A tryptophan on a loop of the target, a bacterial YdhG-like domain-containing protein, lay among the side chains of the starting nanobody.

Target sequence: MDENKNIISTIDEYINQFSPDVQEKLQAIRQIIRENAPQAKEKISWQMPTYDLYGNLVHFAANKSHLGFYPGASGVENFLDKLAEYKNSKGAIQFPYSKPLPAELVAEIVRFRVAENKKYEEYKEEYKKEKKQSKKNKEEK

Starting nanobody: QLQLVESGGGLVQAGGSMRLSCAASRNIATYITGWHRQAPGKQRELVAKIFSDGTYYADSVKGRFTISRDNTKNTVYLQMNSLKVEDTAVYYCAAMDFSTSTEYWGQGTQVTVSS

Folding the sequences together gives this model.
């Protein structure tokens, strides 16, 4: 008989696999992201909670000793002055379970990434309109 | 651009072992790397990943498969033991660069487990 719980497909399912203390941290960061990116869609990618707003926005994951937050390179680089107490690398920030989650810092990073994705999407849509109009003009000659 | 090339696939008897290798064209120490597989008529699924200080295994392979990474050789490995017919699939090496949110994929290697 096949076991039926091989696939995690929702962030709720992902969170439910951890201890209550870890679940509390995961729900806290999830709530911050939902409040600051209300238009983003929740999904699972690489078996990690992922938010999509015109492409990947942020990811997070429970690791052995820390909550991993993955806002991309720009989400780290633009906040380096506020990340001195946290291990970080290109695109990744570590929030130790032993410390309170820095809620306002996470919110700032999420809002920055939202603005970035929206600005890039606006540029892409304008380019597509210009390309379609140029093609239409050639065909009407 | 990161290139990933899989090797080590082929035909193996049920209960047997096989090791897959994935050579990366540059340093992958800061990437999430791993293996996905796609069986005929099924969706592609994450089999194992390695990133930072941790690993992940799908429940269907836990205890039988082991992922490892040699950052000096830019190579990711999947050791597959106690193979079952249901492990038959195309296995893809993949990497995610969180700095650009870019995924890179190999062309895949066929693993066929015969009963």
């Amino acid at each position: 008989m096949d076991e039926n719980k091989n696939i995690i497909s929702t962030i709720d399912e992902y969170i439910n696999q951890f201890s209550p203390d870890v679940q509390e941290k995961l729900q806290a960061i999830r709530q911050i992201i939902r409040e600051n990116a209300p238009q983003a869609k929740e999904k699972i990618s690489w078996q990690m909670p992922t938010y999509d707003l015109y492409g990947n926005l942020v990811h997070f994951a429970a690791n052995k000793s820390h909550l991993g937050f993955y806002p991309g390179a720009s989400g780290v680089e633009n906040f380096l002055d506020k990340l001195a107490e946290y291990k970080n690398s290109k695109g990744a920030i570590q929030f130790p379970y032993s410390k309170p989650l820095p809620a306002e810092l996470v919110a700032e990073i999420v809002r920055f990434r939202v603005a970035e994705n929206k600005k890039y999407e606006e540029y892409k849509e304008e380019y597509k309109k210009e390309k379609k109009q140029s093609k239409k003009n050639k065909e009407e000659k | 651009q990161l290139q990933l090339v899989e090797s080590g696939g082929g035909l193996v008897q049920a209960g047997g072992s096989m090791r897959l290798s994935c050579a990366a064209s540059r340093n992958i120490a800061t990437y999430i790397t791993g293996w996905h597989r796609q069986a005929p008529g099924k969706q592609r699924e994450l089999v194992a990943k390695i990133f930072s200080d941790g690993t992940y295994y799908a429940d269907s392979v836990k205890g039988r498969f082991t992922i490892s990474r040699d950052n000096t050789k830019n190579t990711v490995y999947l050791q597959m033991n106690s193979l079952k017919v249901e492990d038959t699939a195309v296995y893809y090496c993949a990497a995610m660069d969180f700095s650009t949110s870019t995924e890179y994929w190999g062309q895949g290697t066929q693993v066929t487990v015969s009963s």

With both chains numbered sequentially, this was target Trp46, surrounded by binder Ile32, His36, Leu46, Lys49, Ala94 and Met96. All structures and outcomes below were computed, not measured.

The first binder mutant changed tyrosine 56 to arginine, phenylalanine 98 to arginine and serine 99 to lysine. Tyr56 had touched target Gln47; in CDR3, Phe98 had nestled among target Met48, His59, Tyr70 and Gly91, and Ser99 against target Ala73 and Lys90. Modeling suggested a large loss of affinity. No reliable pose emerged, perhaps because Phe98's largely nonpolar niche could not accommodate a charge.

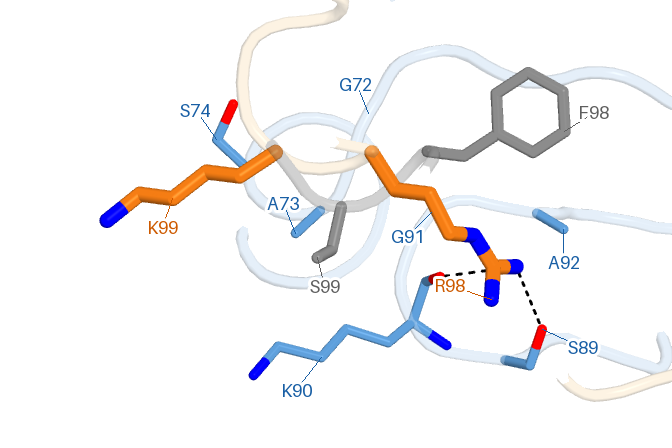
Phenylalanine 98 to arginine and serine 99 to lysine (old side chains gray, new orange), near target Ala73 and Lys90 (blue). In every panel, a dashed line is a polar contact in that particular model; the text follows the consensus of the predictions, so the two can differ.

Glycine 34 to arginine, phenylalanine 51 to tyrosine and aspartate 53 to isoleucine altered residues that, respectively, grazed target Trp46, rested on target Tyr70 and skirted target His66. This mutant was predicted to bind far more weakly. Its placement was uncertain, though arginine may have crowded the tryptophan.

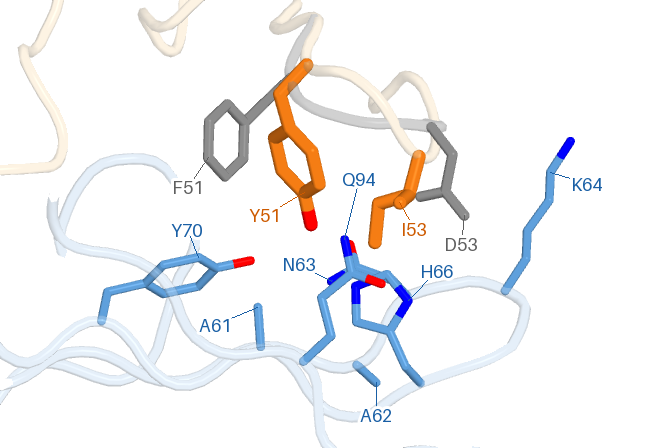
Aspartate 53 to isoleucine and phenylalanine 51 to tyrosine, overlaid on the earlier pose near target His66 and Tyr70.

In CDR2, aspartate 53 to tyrosine and tyrosine 56 to threonine replaced neighbors of target His66 and Gln47. The pair was computed to make binding less potent. Tyr53 met target His66 and hydrogen-bonded to target Gln94, but this apparently could not offset the short threonine's receding from Gln47.

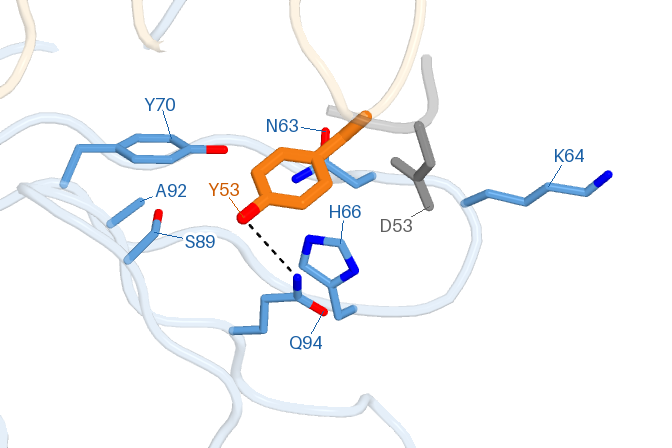
Aspartate 53 to tyrosine, near target His66 and Gln94.

Lysine 49 to tyrosine, aspartate 53 to asparagine and methionine 96 to tryptophan came next. Lys49 and Met96 had flanked target Trp46, the lysine hydrogen-bonding to its backbone. Predicted binding was severely impaired. No dependable complex formed; two added aromatics may have overfilled the space around Trp46.

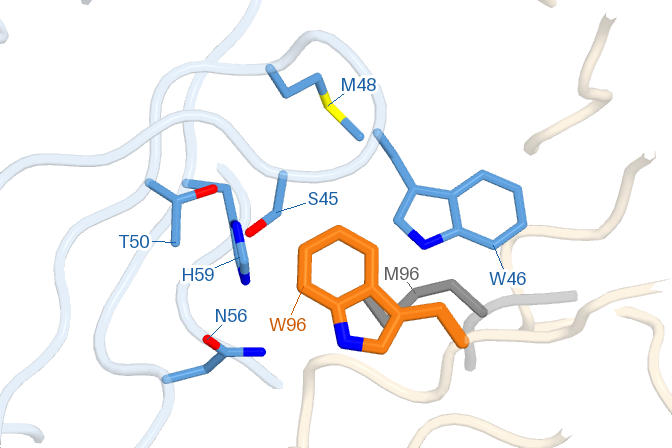
Methionine 96 to tryptophan, near target Trp46, Met48 and His59.

Phenylalanine 98 to leucine and serine 99 to phenylalanine changed the ring beside target Tyr70 and a residue bonded, backbone to backbone, with target Ala73. Of the two, the working design was the better predicted binder. Leu98 kept only Tyr70 and Phe99 lost the backbone bond, suggesting a less well seated loop.

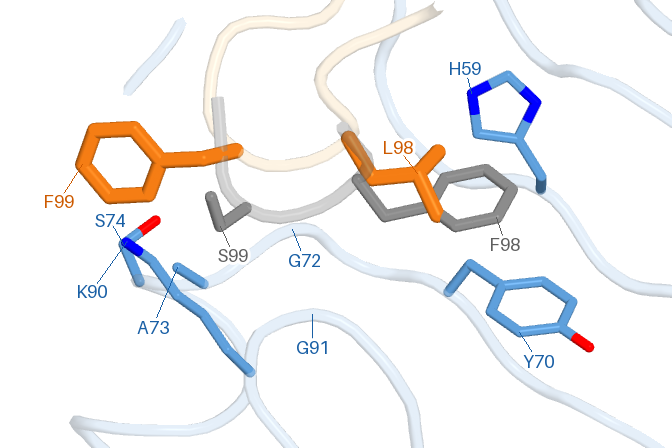
Phenylalanine 98 to leucine and serine 99 to phenylalanine, near target Tyr70 and Ala73.

Phenylalanine 98 to isoleucine and serine 99 to tyrosine revisited those contacts, alongside glutamate 103 to phenylalanine, which replaced a hydrogen-bond partner of target Trp46. The mutant lost much of its predicted affinity. Without a trustworthy pose, blame could not be apportioned.

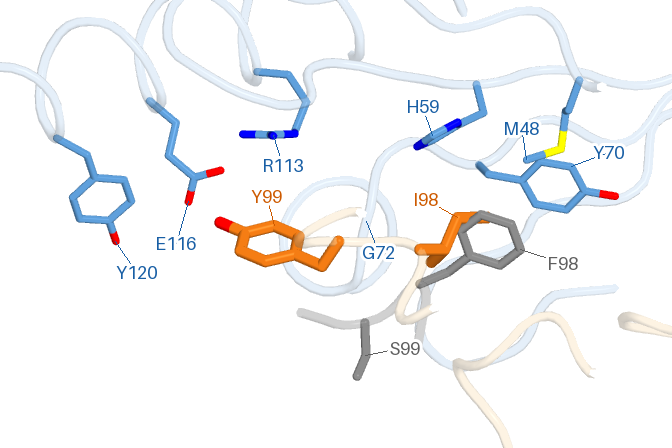
Phenylalanine 98 to isoleucine and serine 99 to tyrosine, near target Met48, His59 and Tyr70.

Lysine 49 to aspartate and serine 99 to glutamate put acids at positions that had bonded to the backbones of target Trp46 and Ala73. Modeling indicated sharply reduced affinity. No convincing pose remained, plausibly because a carboxylate cannot donate a hydrogen bond as lysine does.

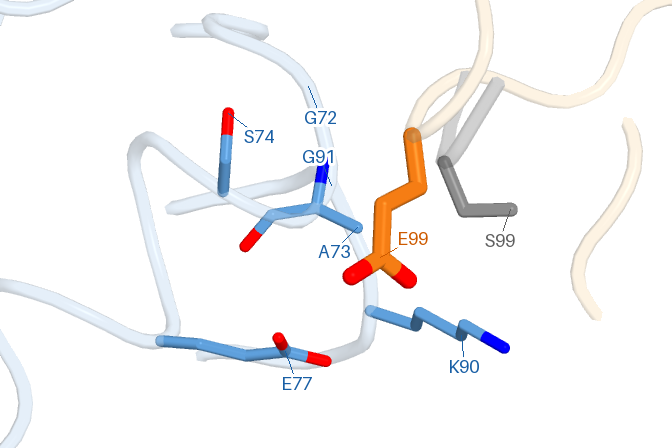
Serine 99 to glutamate, overlaid on the earlier pose near target Ala73 and Lys90.

Lysine 49 to glutamate changed that partner of target Trp46 alone. The mutant was expected to bind far more weakly. One mutation thus sufficed to leave the pose unresolved, probably because an acid now faced the backbone carbonyl that the lysine's amine had satisfied.

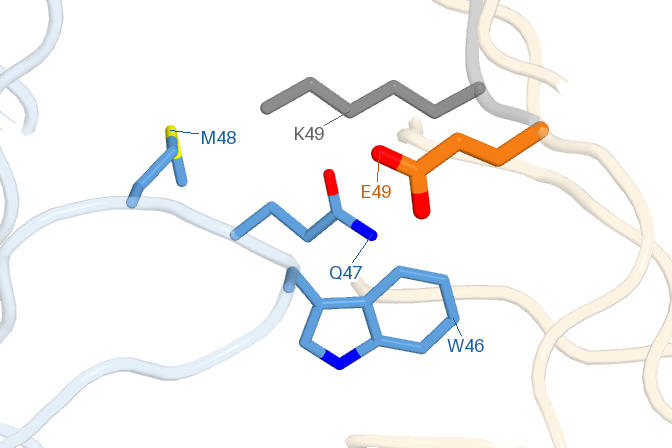
Lysine 49 to glutamate, near target Trp46 and Gln47.

Serine 101 to leucine altered a CDR3 residue that scarcely reached target Asn56. It was predicted to make the binder more potent. Leu101 lay against target Asn56, His59 and Gly72, and its backbone hydrogen-bonded to Asn56, while binder Glu103 gave up target Trp46 for Asn56. The larger nonpolar side chain probably filled vacant space. This became the working design.

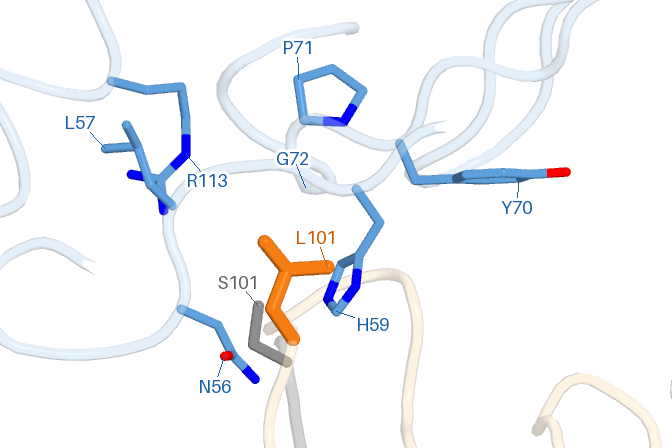
Serine 101 to leucine, near target Asn56, His59 and Gly72.

Tyrosine 56 to glutamine and phenylalanine 98 to tyrosine changed one ring bonded to target Gln47 and another against target Met48 and Tyr70. Modeled binding was impaired. Gln56 only brushed Gln47 and Tyr98 lost Met48, so greater polarity may have cost packing at either site.

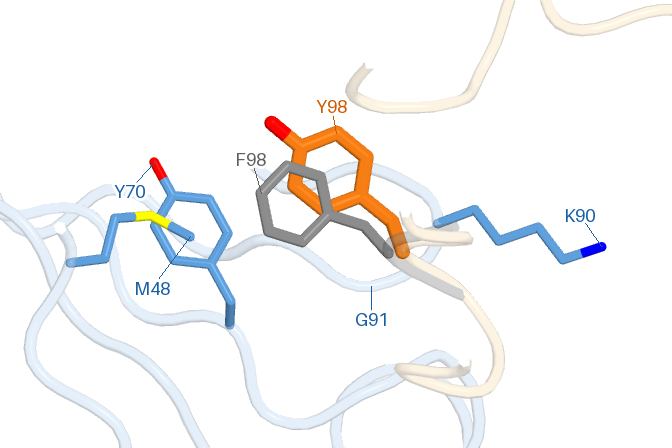
Phenylalanine 98 to tyrosine, near target Met48 and Tyr70.

Serine 99 to alanine and glutamate 103 to aspartate trimmed residues then hydrogen-bonded to the target, the former at Ala73, the latter at Ser45 and Asn56. The mutant was a better predicted binder than the working design, and replaced it. Ala99 kept the backbone bond, which needs no hydroxyl, Asp103 bonded to target Trp46, and binder Phe98 regained target Gly91. The shorter acid may have suited the indole NH, although neither mutation was tested alone.

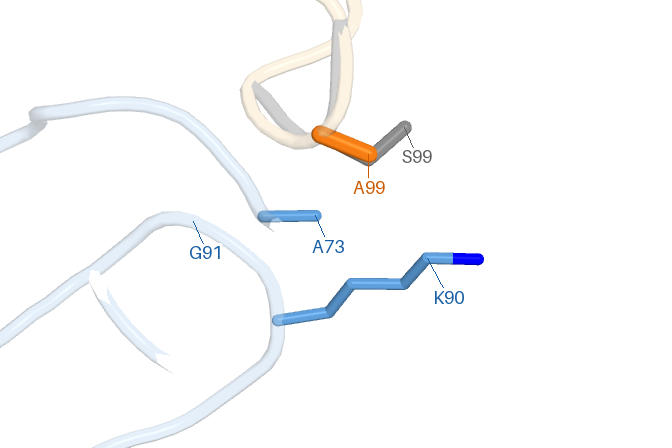
Serine 99 to alanine, near target Ala73 and Lys90.

Phenylalanine 51 to leucine, phenylalanine 98 to isoleucine and alanine 99 to histidine replaced two rings near target Tyr70 and the partner of target Ala73. Computed affinity fell steeply. His99 held the backbone bond, but Leu51 made no lasting contact and Ile98 left target Met48 and Tyr70, pointing to lost aromatic packing.

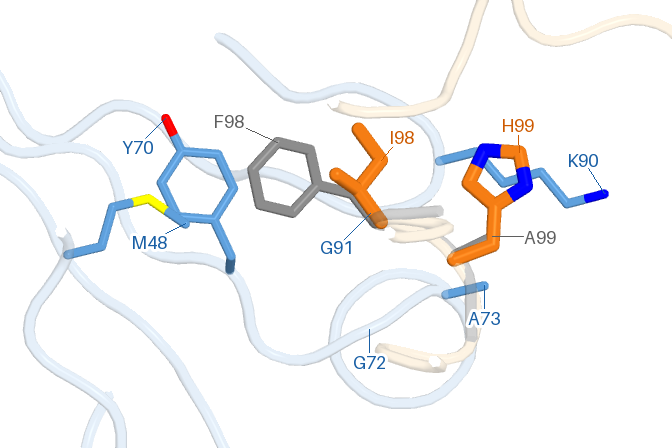
Phenylalanine 98 to isoleucine and alanine 99 to histidine, near target Met48, Tyr70 and Ala73.

Alanine 99 to glycine and leucine 101 to lysine altered residues whose backbones bonded to target Ala73 and Asn56. Modeling suggested a loss of affinity. The pose shifted, both bonds disappeared and Lys101 settled on target Gly55. Added flexibility or charge could have unseated the loop.

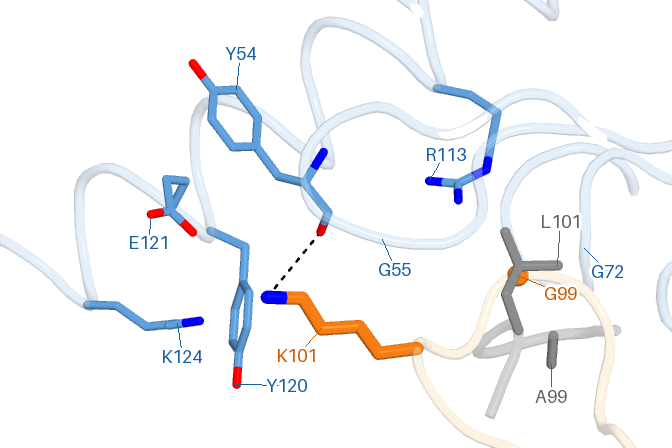
Alanine 99 to glycine and leucine 101 to lysine near target Gly55 and Gly72, with the old binder overlaid on the new pose.

Tyrosine 56 to tryptophan and methionine 96 to leucine changed one residue on target Gln47 and another on target Trp46 and His59. The mutant was predicted to bind more strongly, and both mutations were kept. Leu96 stayed on Trp46, while Trp56 additionally reached target Asn6 and Ile7, and the backbones of binder Tyr57 and Asp59 bonded to Asn6. The broader ring may have recruited the target's N-terminal loop, though leucine's share was unknown.

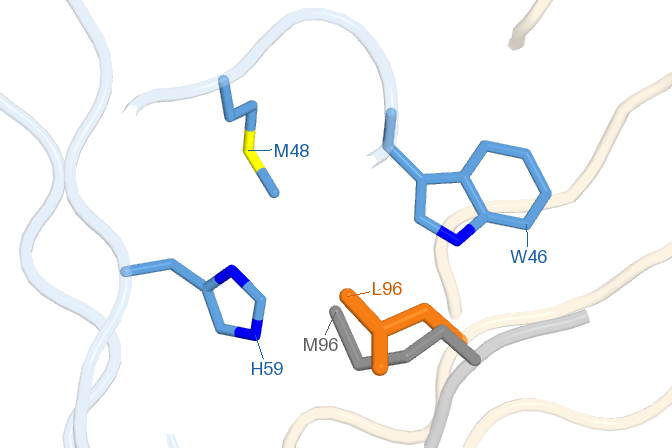
Methionine 96 to leucine, near target Trp46 and His59.

Tyrosine 31 to leucine, isoleucine 32 to leucine and phenylalanine 51 to tyrosine followed. In CDR1, Tyr31 had lacked stable contacts and Ile32 had touched target Trp46 and Met48; Phe51 had rested on target Tyr70. The mutations were computed to make binding more potent and were carried forward. Leu31 stayed free, Leu32 retained Trp46 and Tyr51 retained Tyr70, so the contacts did not explain the gain.

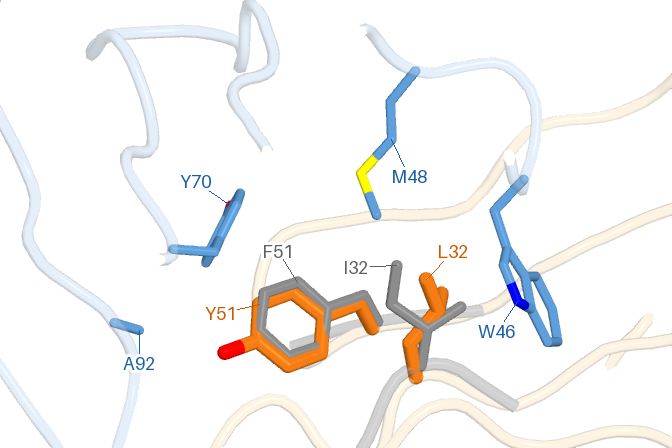
Isoleucine 32 to leucine and phenylalanine 51 to tyrosine, near target Trp46 and Tyr70.

Alanine 94 to tyrosine and alanine 95 to valine enlarged residues that, respectively, abutted and grazed target Trp46. Predicted binding was greatly impaired. Tyr94 still touched Trp46 but binder His36 no longer did, suggesting that added bulk distorted the pocket.

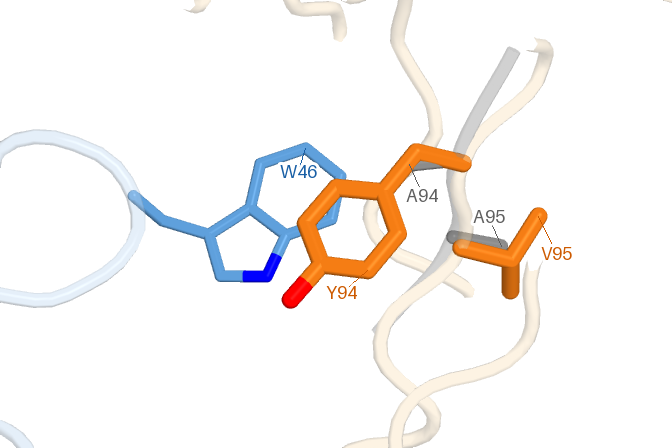
Alanine 94 to tyrosine and alanine 95 to valine, beside target Trp46.

The best design, predicted to bind far better than the start and modeled with a confident interface, carried Leu31, Leu32, Tyr51, Trp56, Leu96, Ala99, Leu101 and Asp103.

Final sequence: QLQLVESGGGLVQAGGSMRLSCAASRNIATLLTGWHRQAPGKQRELVAKIYSDGTWYADSVKGRFTISRDNTKNTVYLQMNSLKVEDTAVYYCAALDFATLTDYWGQGTQVTVSS

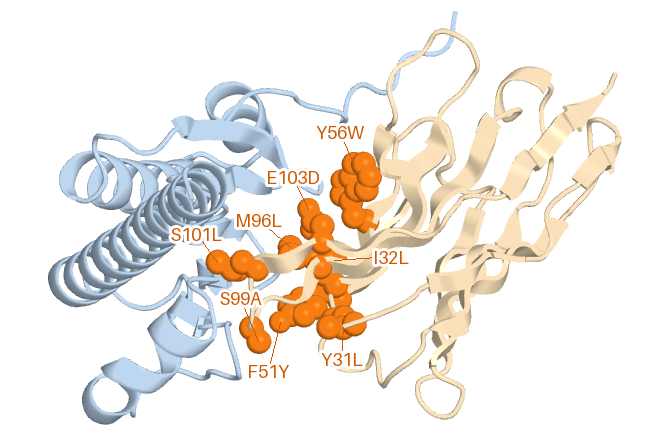
The final complex, with the target pale blue, the binder pale orange and mutated side chains as orange spheres.

Overall, the predictions favored enclosing target Trp46 with binder Leu32, His36, Leu46, Leu96 and a small Ala94, while Lys49 and Asp103 supplied hydrogen bonds. They favored binder aromatics at 51 and 98 against target Tyr70, specifically phenylalanine at 98, and tryptophan at 56 spanning target Gln47, Asn6 and Ile7. CDR3 fared best with Ala99 and Leu101, their backbones bonded to target Ala73 and Asn56. The predictions disfavored an acid at binder position 49 and, on the evidence of combined mutations only, replacing Phe98, smaller polar residues at 56, glycine at 99 with lysine at 101, and extra bulk around the target's tryptophan.